# Side-chain swaps in a minibinder against a Hyphomicrobiales mRNA interferase

A tryptophan on a β-strand, with arginines nearby, marks the binding site on this mRNA interferase from Hyphomicrobiales. Neighboring strands and two loops complete the surface, which a 66-residue minibinder faces with two helices. All structures and binding effects here are computed, and no binder was made or assayed.

Target sequence: MTTTTPAEKRFEPGEVYWVDLDPVVGSEQGGRRPVLILSDESLHRISGRILVCPITSNRQFWPTKVIIPPGCVVSGALLTDQARMLDRARARRYIGRLPDDLTVRVKHRIAAYMGIAPTLEPEAP

Starting binder: DEELKEEIEELKINMEKSRAKKELYKKEYLRGGNVSAKDLQAAIDVHEFYTQLYNQAVRDYEESHQ

Modelled complex:
């Protein structure tokens, strides 16, 4: 008897999915909304989880937001301070893909929160 | 399928609600009411967000329905 691994949804960094984020606490972004996948398949396969960055409709400036540029499959802003691990079963529908450079920017922001200094990126003023 | 149709209906409701709010805020902004340019822009952004999600869901449904 085979597991469902080949037929199960595979997730790649840069993909956007409609997910259900509830339950949440405090000021965390909740409800059903699009999220950006940050993790790769090796994590997903080992843990059954995906590391995601929620997308909000609120584009008003905040230091931890990354604004989604015009022309993408989804609008809004990426909430880099609310990245989280979710069970892969929470991903409902594939929406599309964001540009790779945007996904890299989000990852660098999150790495900076953990004190990992980028060696290839110019420093922000 | 039935789950995608439910998602489309939810998105349509949110798109229509956000459109109504955008139009109200535009009217109030233009007549000098208690709506700032920032408030109007936020309402525009929310409507764009749901419109994009709705259109994508409809496209996906039409593709799976052919």
């Amino acid at each position: 008897m085979t597991t469902t691994t080949p037929a199960e949804k595979r997730f790649e960094p840069g993909e956007v999915y409609w997910v259900d984020l509830d339950p949440v606490v405090g000021s965390e972004q909740g409800g059903r909304r699009p999220v950006l996948i940050l993790s790769d398949e090796s994590l997903h396969r080992i843990s059954g989880r995906i590391l995601v960055c929620p997308i909000t409709s609120n584009r008003q400036f905040w230091p931890t937001k990354v604004i989604i540029p015009p022309g993408c499959v989804v609008s809004g802003a990426l909430l880099t301070d609310q990245a989280r691990m979710l069970d892969r079963a929470r991903a409902r529908r594939y929406i599309g893909r964001l540009p790779d450079d945007l996904t890299v920017r989000v990852k660098h922001r999150i790495a900076a929160y953990m004190g990992i200094a980028p060696t290839l990126e110019p420093e922000a003023p | 399928d039935e789950e995608l149709k439910e998602e489309i209906e939810e998105l349509k409701i949110n798109m229509e609600k956000s459109r109504a709010k955008k139009e109200l805020y535009k009217k109030e902004y233009l007549r000098g009411g208690n709506v700032s340019a920032k408030d109007l822009q936020a309402a525009i952004d929310v409507h764009e967000f749901y419109t994009q999600l709705y259109n994508q869901a409809v496209r996906d449904y039409e593709e799976s329905h052919q």

Initially, binder helix 1 sets Glu7 and Leu11 against the target's Trp18, while its Glu3, Glu7 and Glu10 pair with target Arg92, Arg93 and Arg32, respectively. Helix 2 runs from the target's Ser57–Gln60 loop past Pro34 and the Cys72–Ser75 loop to Ile95 and Arg93. Each design is made from, and compared with, the best so far, called the parent sequence.

## 1. V46E

In the V46E variant, the predicted interaction with the target is greatly strengthened. On helix 2, valine and glutamate both rest against target Ser57, and binder Lys38 gains a backbone hydrogen bond with target Gln60. A carboxylate may suit this polar, arginine-bearing loop better than a hydrophobic group does. The swap is carried forward.

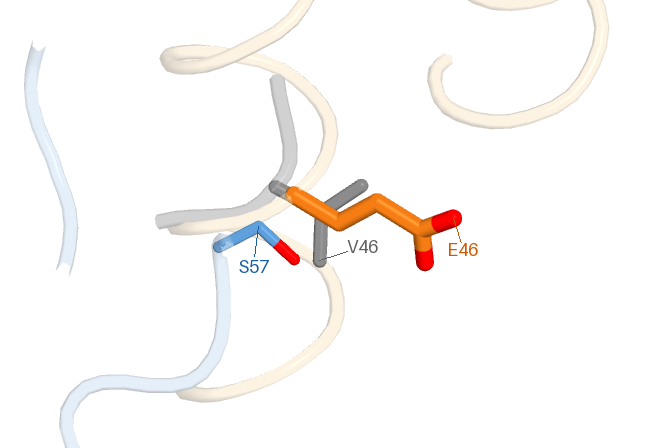
V46E beside target Ser57, with the old side chain gray, the new one orange and the target residue blue. Throughout, dashed lines are the polar contacts of just the one model drawn; the description keeps to bonds found in a majority of the models.

## 2. E7L/L53F

The E7L/L53F binder is predicted to be far looser than the parent sequence. Binder Glu7 lies against target Trp18 and forms a salt bridge with Arg93, while binder Leu53 contacts target Pro34. The variant cannot be placed reliably. Lost charge pairing or crowding by the new ring could be responsible, and neither swap is kept.

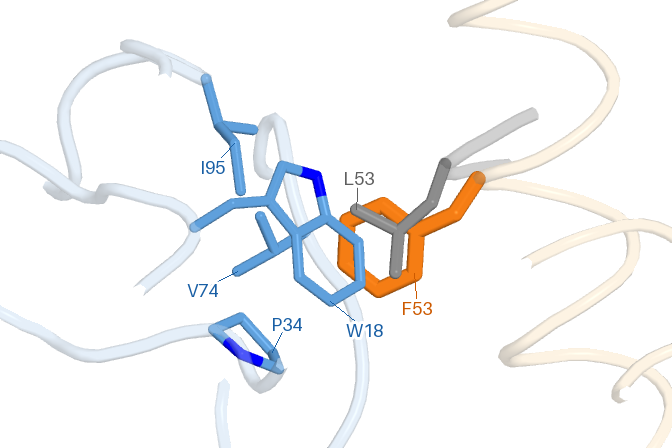
L53F among target Trp18, Pro34, Val74 and Ile95.

## 3. F49L

The F49L variant is expected to associate much less readily than the parent sequence. From helix 2, Phe49 contacts target Pro34, Thr56, Ser57 and Val74. With leucine, no dependable binding mode emerges, suggesting that this patch needs the broad aromatic ring and that hydrophobicity alone is insufficient. Phenylalanine stays.

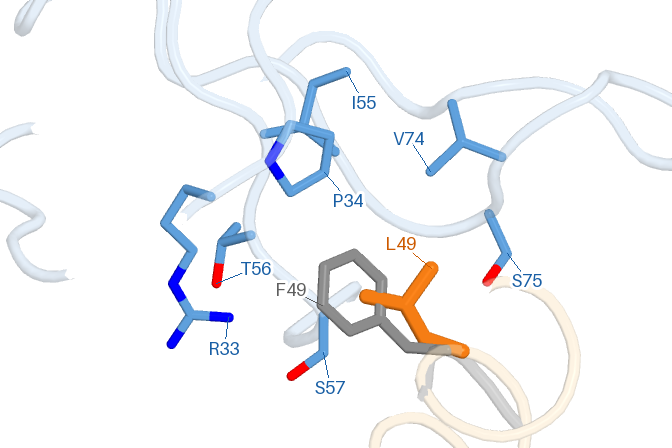
F49L overlaid on the earlier pose, near target Pro34, Thr56, Ser57 and Val74.

## 4. F49E/Q56D

The computed effect of F49E/Q56D is highly unfavorable for binding. The swaps replace the Phe49 ring and binder Gln56, which leans on target Ile95, and leave the complex poorly defined. Burying either carboxylate against nonpolar groups would probably be costly, but their effects cannot be separated. Both are dropped.

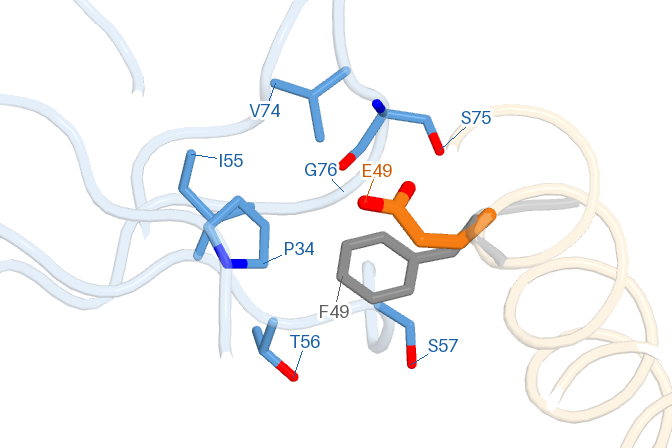
F49E overlaid on the earlier pose, with target Pro34, Thr56, Ser57 and Val74.

## 5. E7R/F49M/A57K

For E7R/F49M/A57K, modelled binding is far weaker than that of the parent sequence, and no reliable arrangement results. Binder Glu7 pairs with target Arg93 and binder Ala57 grazes it, so cations at these positions may be repelled. Methionine also removes the ring at position 49. Any of these could contribute, and none is kept.

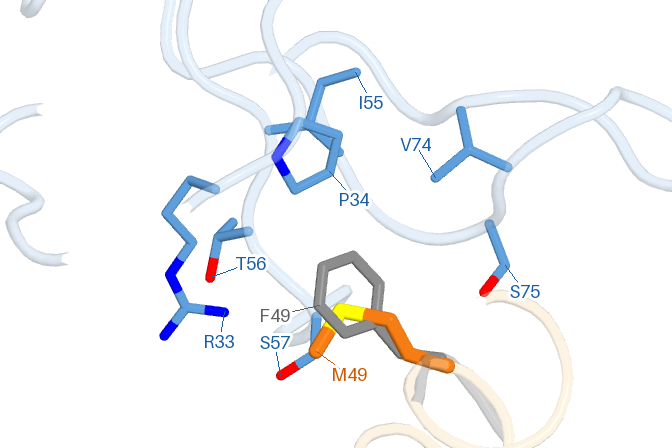
F49M superimposed on the earlier pose, beside target Pro34, Thr56, Ser57 and Val74.

## 6. N14K/S64R

In the N14K/S64R variant, the computed interaction is strengthened. Neither original residue contacts the target steadily. Lys14 on helix 1 now just reaches target Arg32, and Arg64 on helix 2 brushes target Arg93. These like-charge encounters do not explain the gain, which may be indirect: binder Gln52 and Gln56 acquire hydrogen bonds to target Ser75 and Arg93, respectively. Both swaps join the parent sequence.

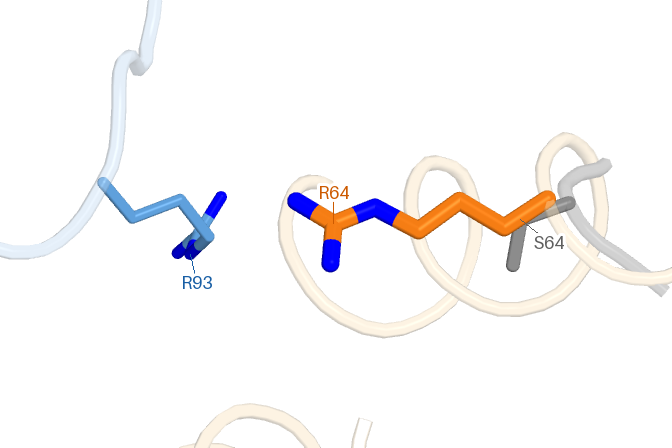
S64R beside target Arg93.

## 7. L4E/K38Y/Q52T

The L4E/K38Y/Q52T binder is expected to be much looser than the parent sequence, and its placement is uncertain. Before the swaps, binder Leu4 touches target Arg93 and binder Lys38 engages target Gln60. Binder Gln52 hydrogen-bonds to the target backbone at Cys72, Val73 and Ser75. Threonine is plausibly too short to maintain that network, although the other swaps may share responsibility. The design is set aside.

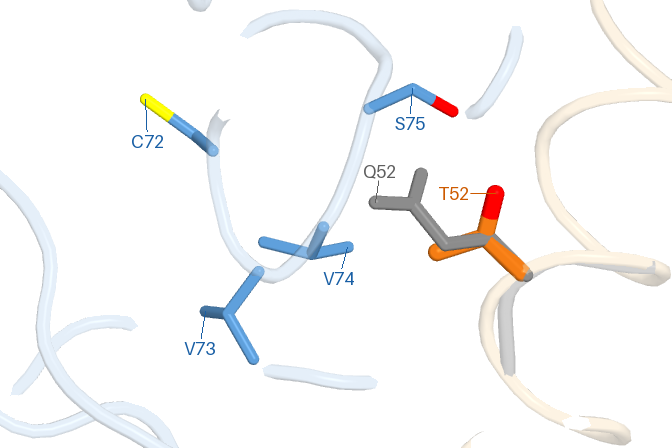
Q52T overlaid on the earlier pose, facing target Cys72, Val73, Val74 and Ser75.

## 8. F49V/A57I

The F49V/A57I variant is predicted to associate far less readily than the parent sequence and adopts no convincing orientation. Valine probably cannot span target Pro34, Thr56, Ser57 and Val74 as phenylalanine does. Isoleucine adds bulk where binder Ala57 skims target Arg93, and both new residues are β-branched, which tends to disfavor helices. Neither is retained.

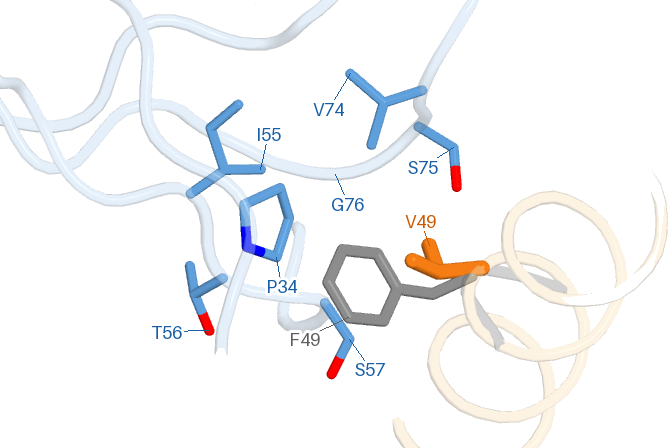
F49V superimposed on the earlier pose, among target Pro34, Thr56, Ser57 and Val74.

## 9. E3K/Q56E

The modelled effect of E3K/Q56E is strongly unfavorable, and the bound geometry is unresolved. Lysine brings positive charge to where binder Glu3 lightly meets target Arg92. Binder Gln56 hydrogen-bonds to target Arg93 and the Ile95 backbone, and glutamate preserves its shape but cannot donate a hydrogen bond. Either change may matter, and both are discarded.

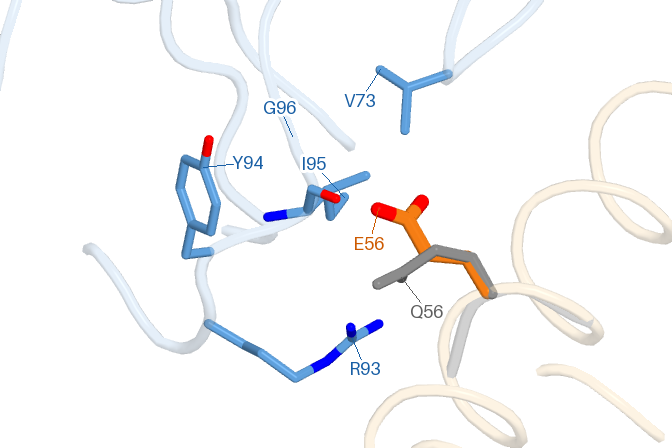
Q56E overlaid on the earlier pose, near target Val73, Arg93, Tyr94 and Ile95.

## 10. E46D/Q56N/E62K

For E46D/Q56N/E62K, predicted binding is stronger than that of the parent sequence. Binder Asp46 stays against target Ser57 and adds a hydrogen bond to it. Binder Asn56 preserves glutamine's contacts with target Arg93 and Ile95. Position 62, also on helix 2, makes no lasting contact before or after, and binder Leu4 loses touch with Arg93. The new hydrogen bond is a plausible contributor, but no swap is isolated. All three are carried forward.

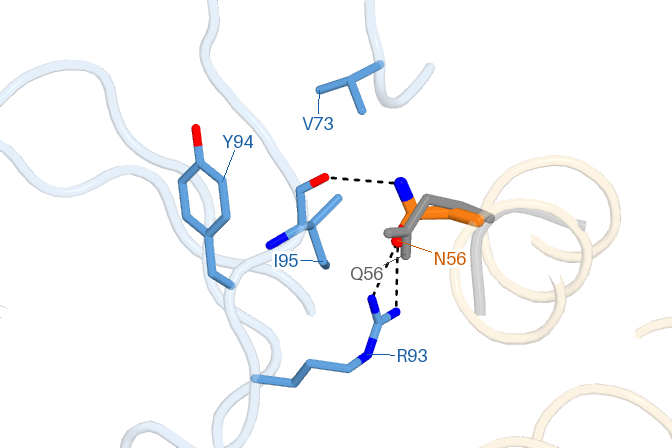
Q56N beside target Val73, Arg93, Tyr94 and Ile95.

## 11. N56E

In the N56E variant, the modelled interaction is greatly weakened. Glutamate forms a salt bridge with target Arg93 and still touches Ile95, but loses asparagine's hydrogen bond to the Ile95 backbone. Among other shifts, binder Glu6 gains a salt bridge with target Arg32, while binder Glu3 loses its bridge to target Arg92. A charge close to the target backbone may cost more than the new ion pairs return. Asparagine stays.

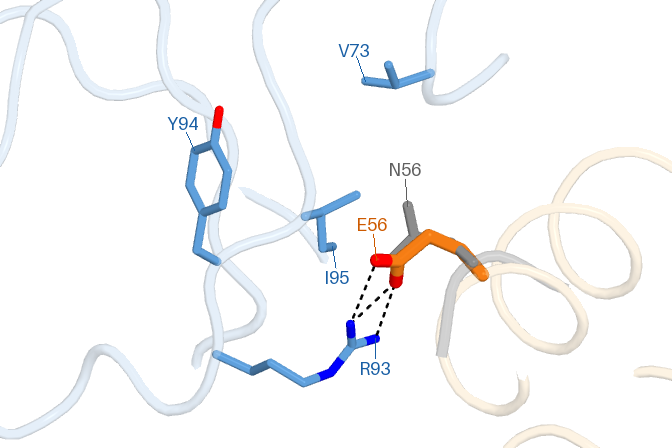
N56E with target Val73, Arg93, Tyr94 and Ile95.

## 12. E7D/E10S/F49L

The E7D/E10S/F49L binder is computed to be far looser than the parent sequence and yields no trustworthy complex. It shortens the acid that meets target Trp18 and Arg93 and removes the one paired with target Arg32. Because F49L alone is very damaging in design 3, the cost of the helix 1 swaps cannot be judged. None is kept.

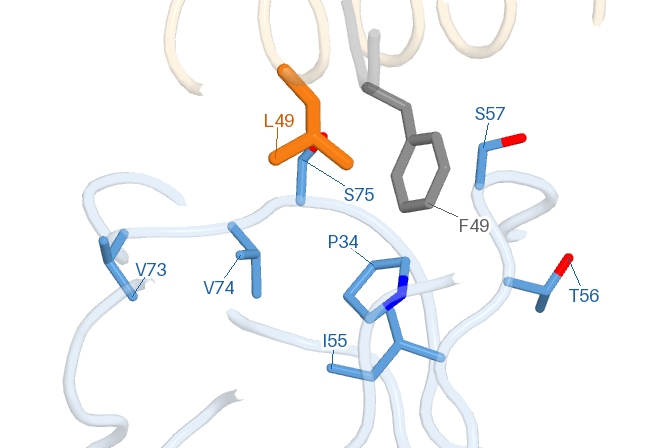
F49L among target Pro34, Thr56, Ser57 and Val74.

## 13. F49R

The F49R variant is expected to associate much less readily than the parent sequence, with no clear binding mode. A flexible, charged side chain probably substitutes poorly for a ring lying against target Pro34 and Val74, despite its ample size. The parent sequence is unchanged.

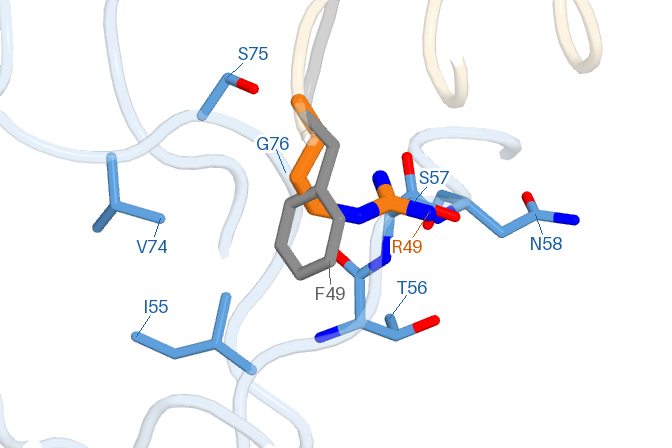
F49R overlaid on the earlier pose, near target Thr56, Ser57, Asn58 and Val74.

## 14. A57Q

The predicted effect of A57Q is highly unfavorable for binding. Alanine on helix 2 only grazes target Arg93, and glutamine makes marginal contact with both Arg93 and Trp18. Binder Leu4 and Leu53 gain packing, but binder Glu7 no longer lies against Arg93, and binder Gln52 and Asn56 lose hydrogen bonds to target Ser75 and Arg93. The larger side chain may disturb its neighbors' fit. Alanine is retained.

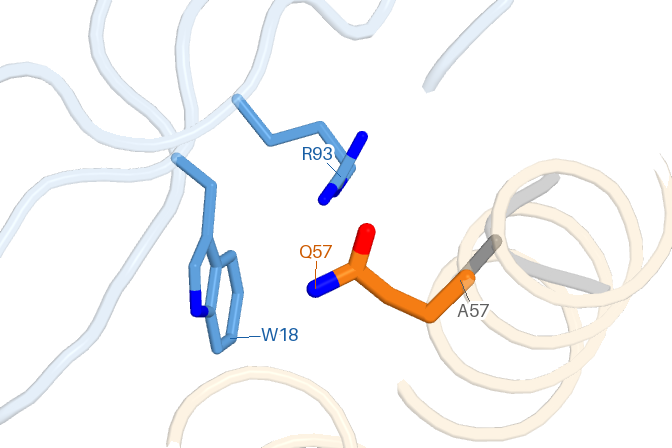
A57Q beside target Trp18 and Arg93.

## 15. K38M

For K38M, computed binding is weaker than that of the parent sequence. Early in helix 2, methionine preserves both the packing and the backbone hydrogen bond with target Gln60, so the contacts do not explain the decline. Lysine stays.

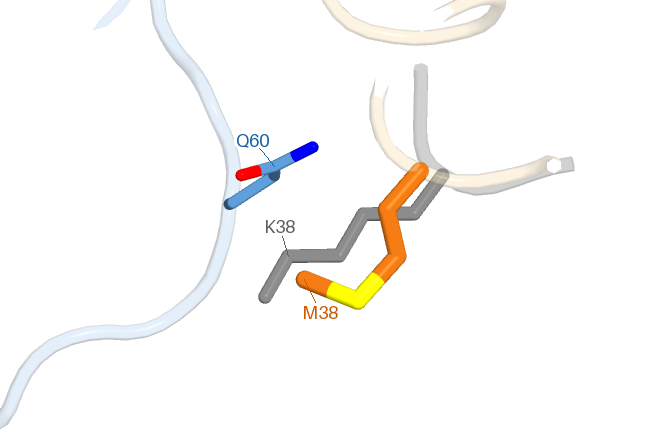
K38M beside target Gln60.

## 16. E48L/N56S

In the E48L/N56S variant, the predicted interaction is roughly preserved. Leucine on helix 2 rests against target Ser75, as glutamate does. Serine keeps the hydrogen bond to target Arg93 but gives up the Ile95 contacts, while binder Asp60 gains packing against Arg93. The Ile95 contacts may therefore be dispensable, or their loss may be offset. The swaps are not carried forward.

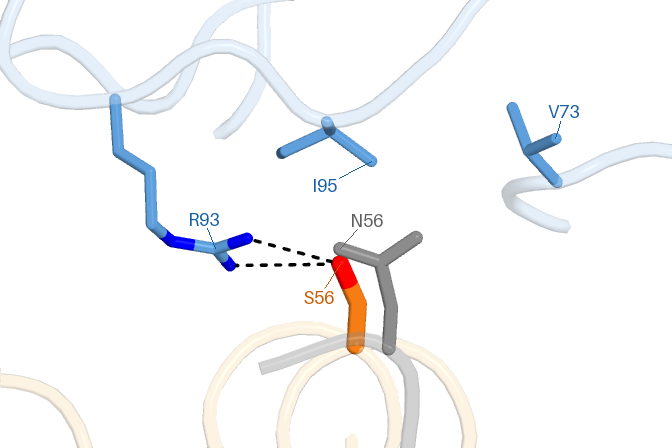
N56S near target Val73, Arg93 and Ile95.

## 17. E7K/E10R

The E7K/E10R binder is predicted to be much looser than the parent sequence and cannot be positioned with confidence. Both swaps reverse helix 1 charges that pair with target Arg93 and Arg32, probably turning attraction into repulsion. Their separate costs are unknown, and both glutamates stay.

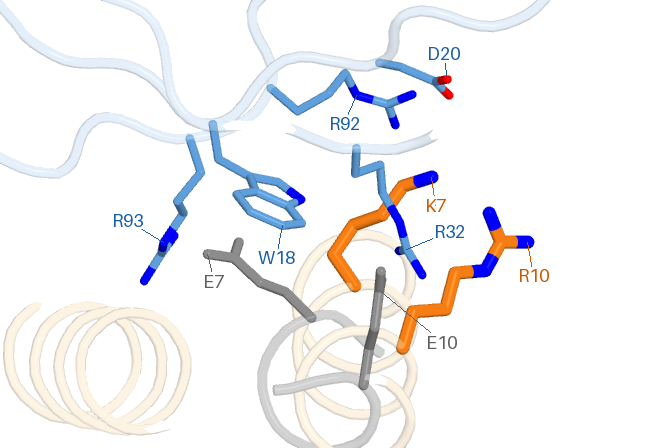
E7K/E10R facing target Trp18, Asp20, Arg32, Arg92 and Arg93.

## 18. A42Y

The modelled effect of A42Y is about neutral for binding. Alanine on helix 2 makes glancing contact with target Asn58 and Gln60, whereas tyrosine settles against Asn58. This edge of the site appears to accommodate a ring without rewarding it, and the swap is not adopted.

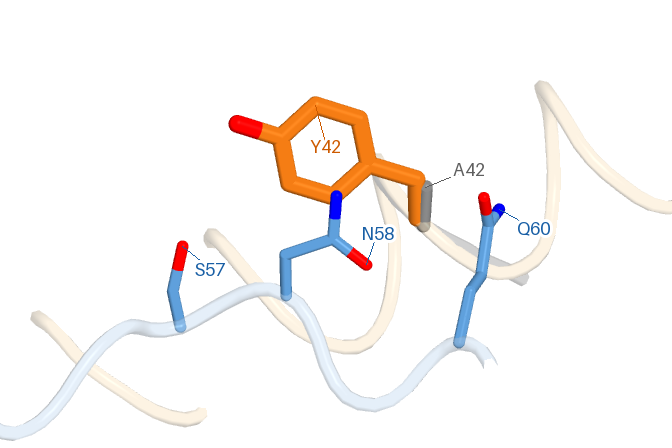
A42Y beside target Ser57, Asn58 and Gln60.

## The final design and the target's preferences

Design 10 ranks best overall, with a confidently modelled interface and far stronger predicted binding than the starting binder. It differs from the start by N14K/V46D/Q56N/E62K/S64R.

Final binder: DEELKEEIEELKIKMEKSRAKKELYKKEYLRGGNVSAKDLQAAIDDHEFYTQLYNNAVRDYKERHQ

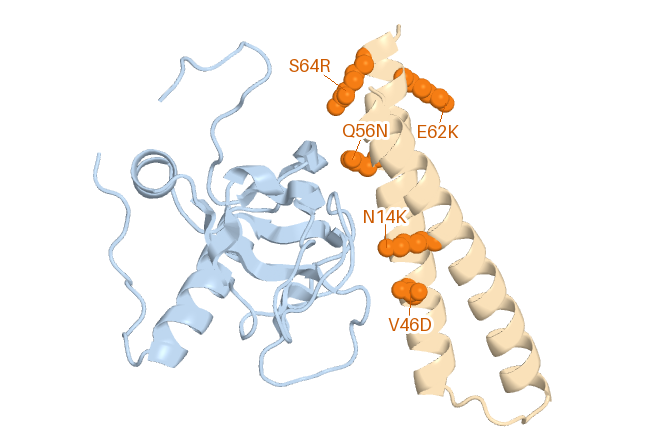
The whole final complex, with the target pale blue, the binder pale orange and side chains that differ from the start as orange spheres.

The predictions favor phenylalanine at binder position 49, against target Pro34, Thr56, Ser57 and Val74. Every design lacking it fares far worse, including the single swaps to leucine and arginine. On helix 1 they favor glutamates at positions 3, 7 and 10, opposite target Arg92, Arg93 and Arg32, although this evidence comes from combined swaps. Binder Leu11 and Leu53 supply nonpolar contact with target Trp18 and Pro34, and binder Asp60 also pairs with Arg93.

Along helix 2, the predictions favor lysine over methionine at 38, an acid at 46 beside target Ser57, and, less certainly, glutamine at 52 to reach the backbone of the target's Cys72–Ser75 loop. Position 56 suits a neutral polar residue that can hydrogen-bond to target Arg93, position 57 appears best kept small, and positions 42 and 48 seem more tolerant. The changes they argue against are loss of the ring at 49, cations in place of the helix 1 glutamates that face arginines, added bulk at 57, and an acid at 56, even one that forms a salt bridge.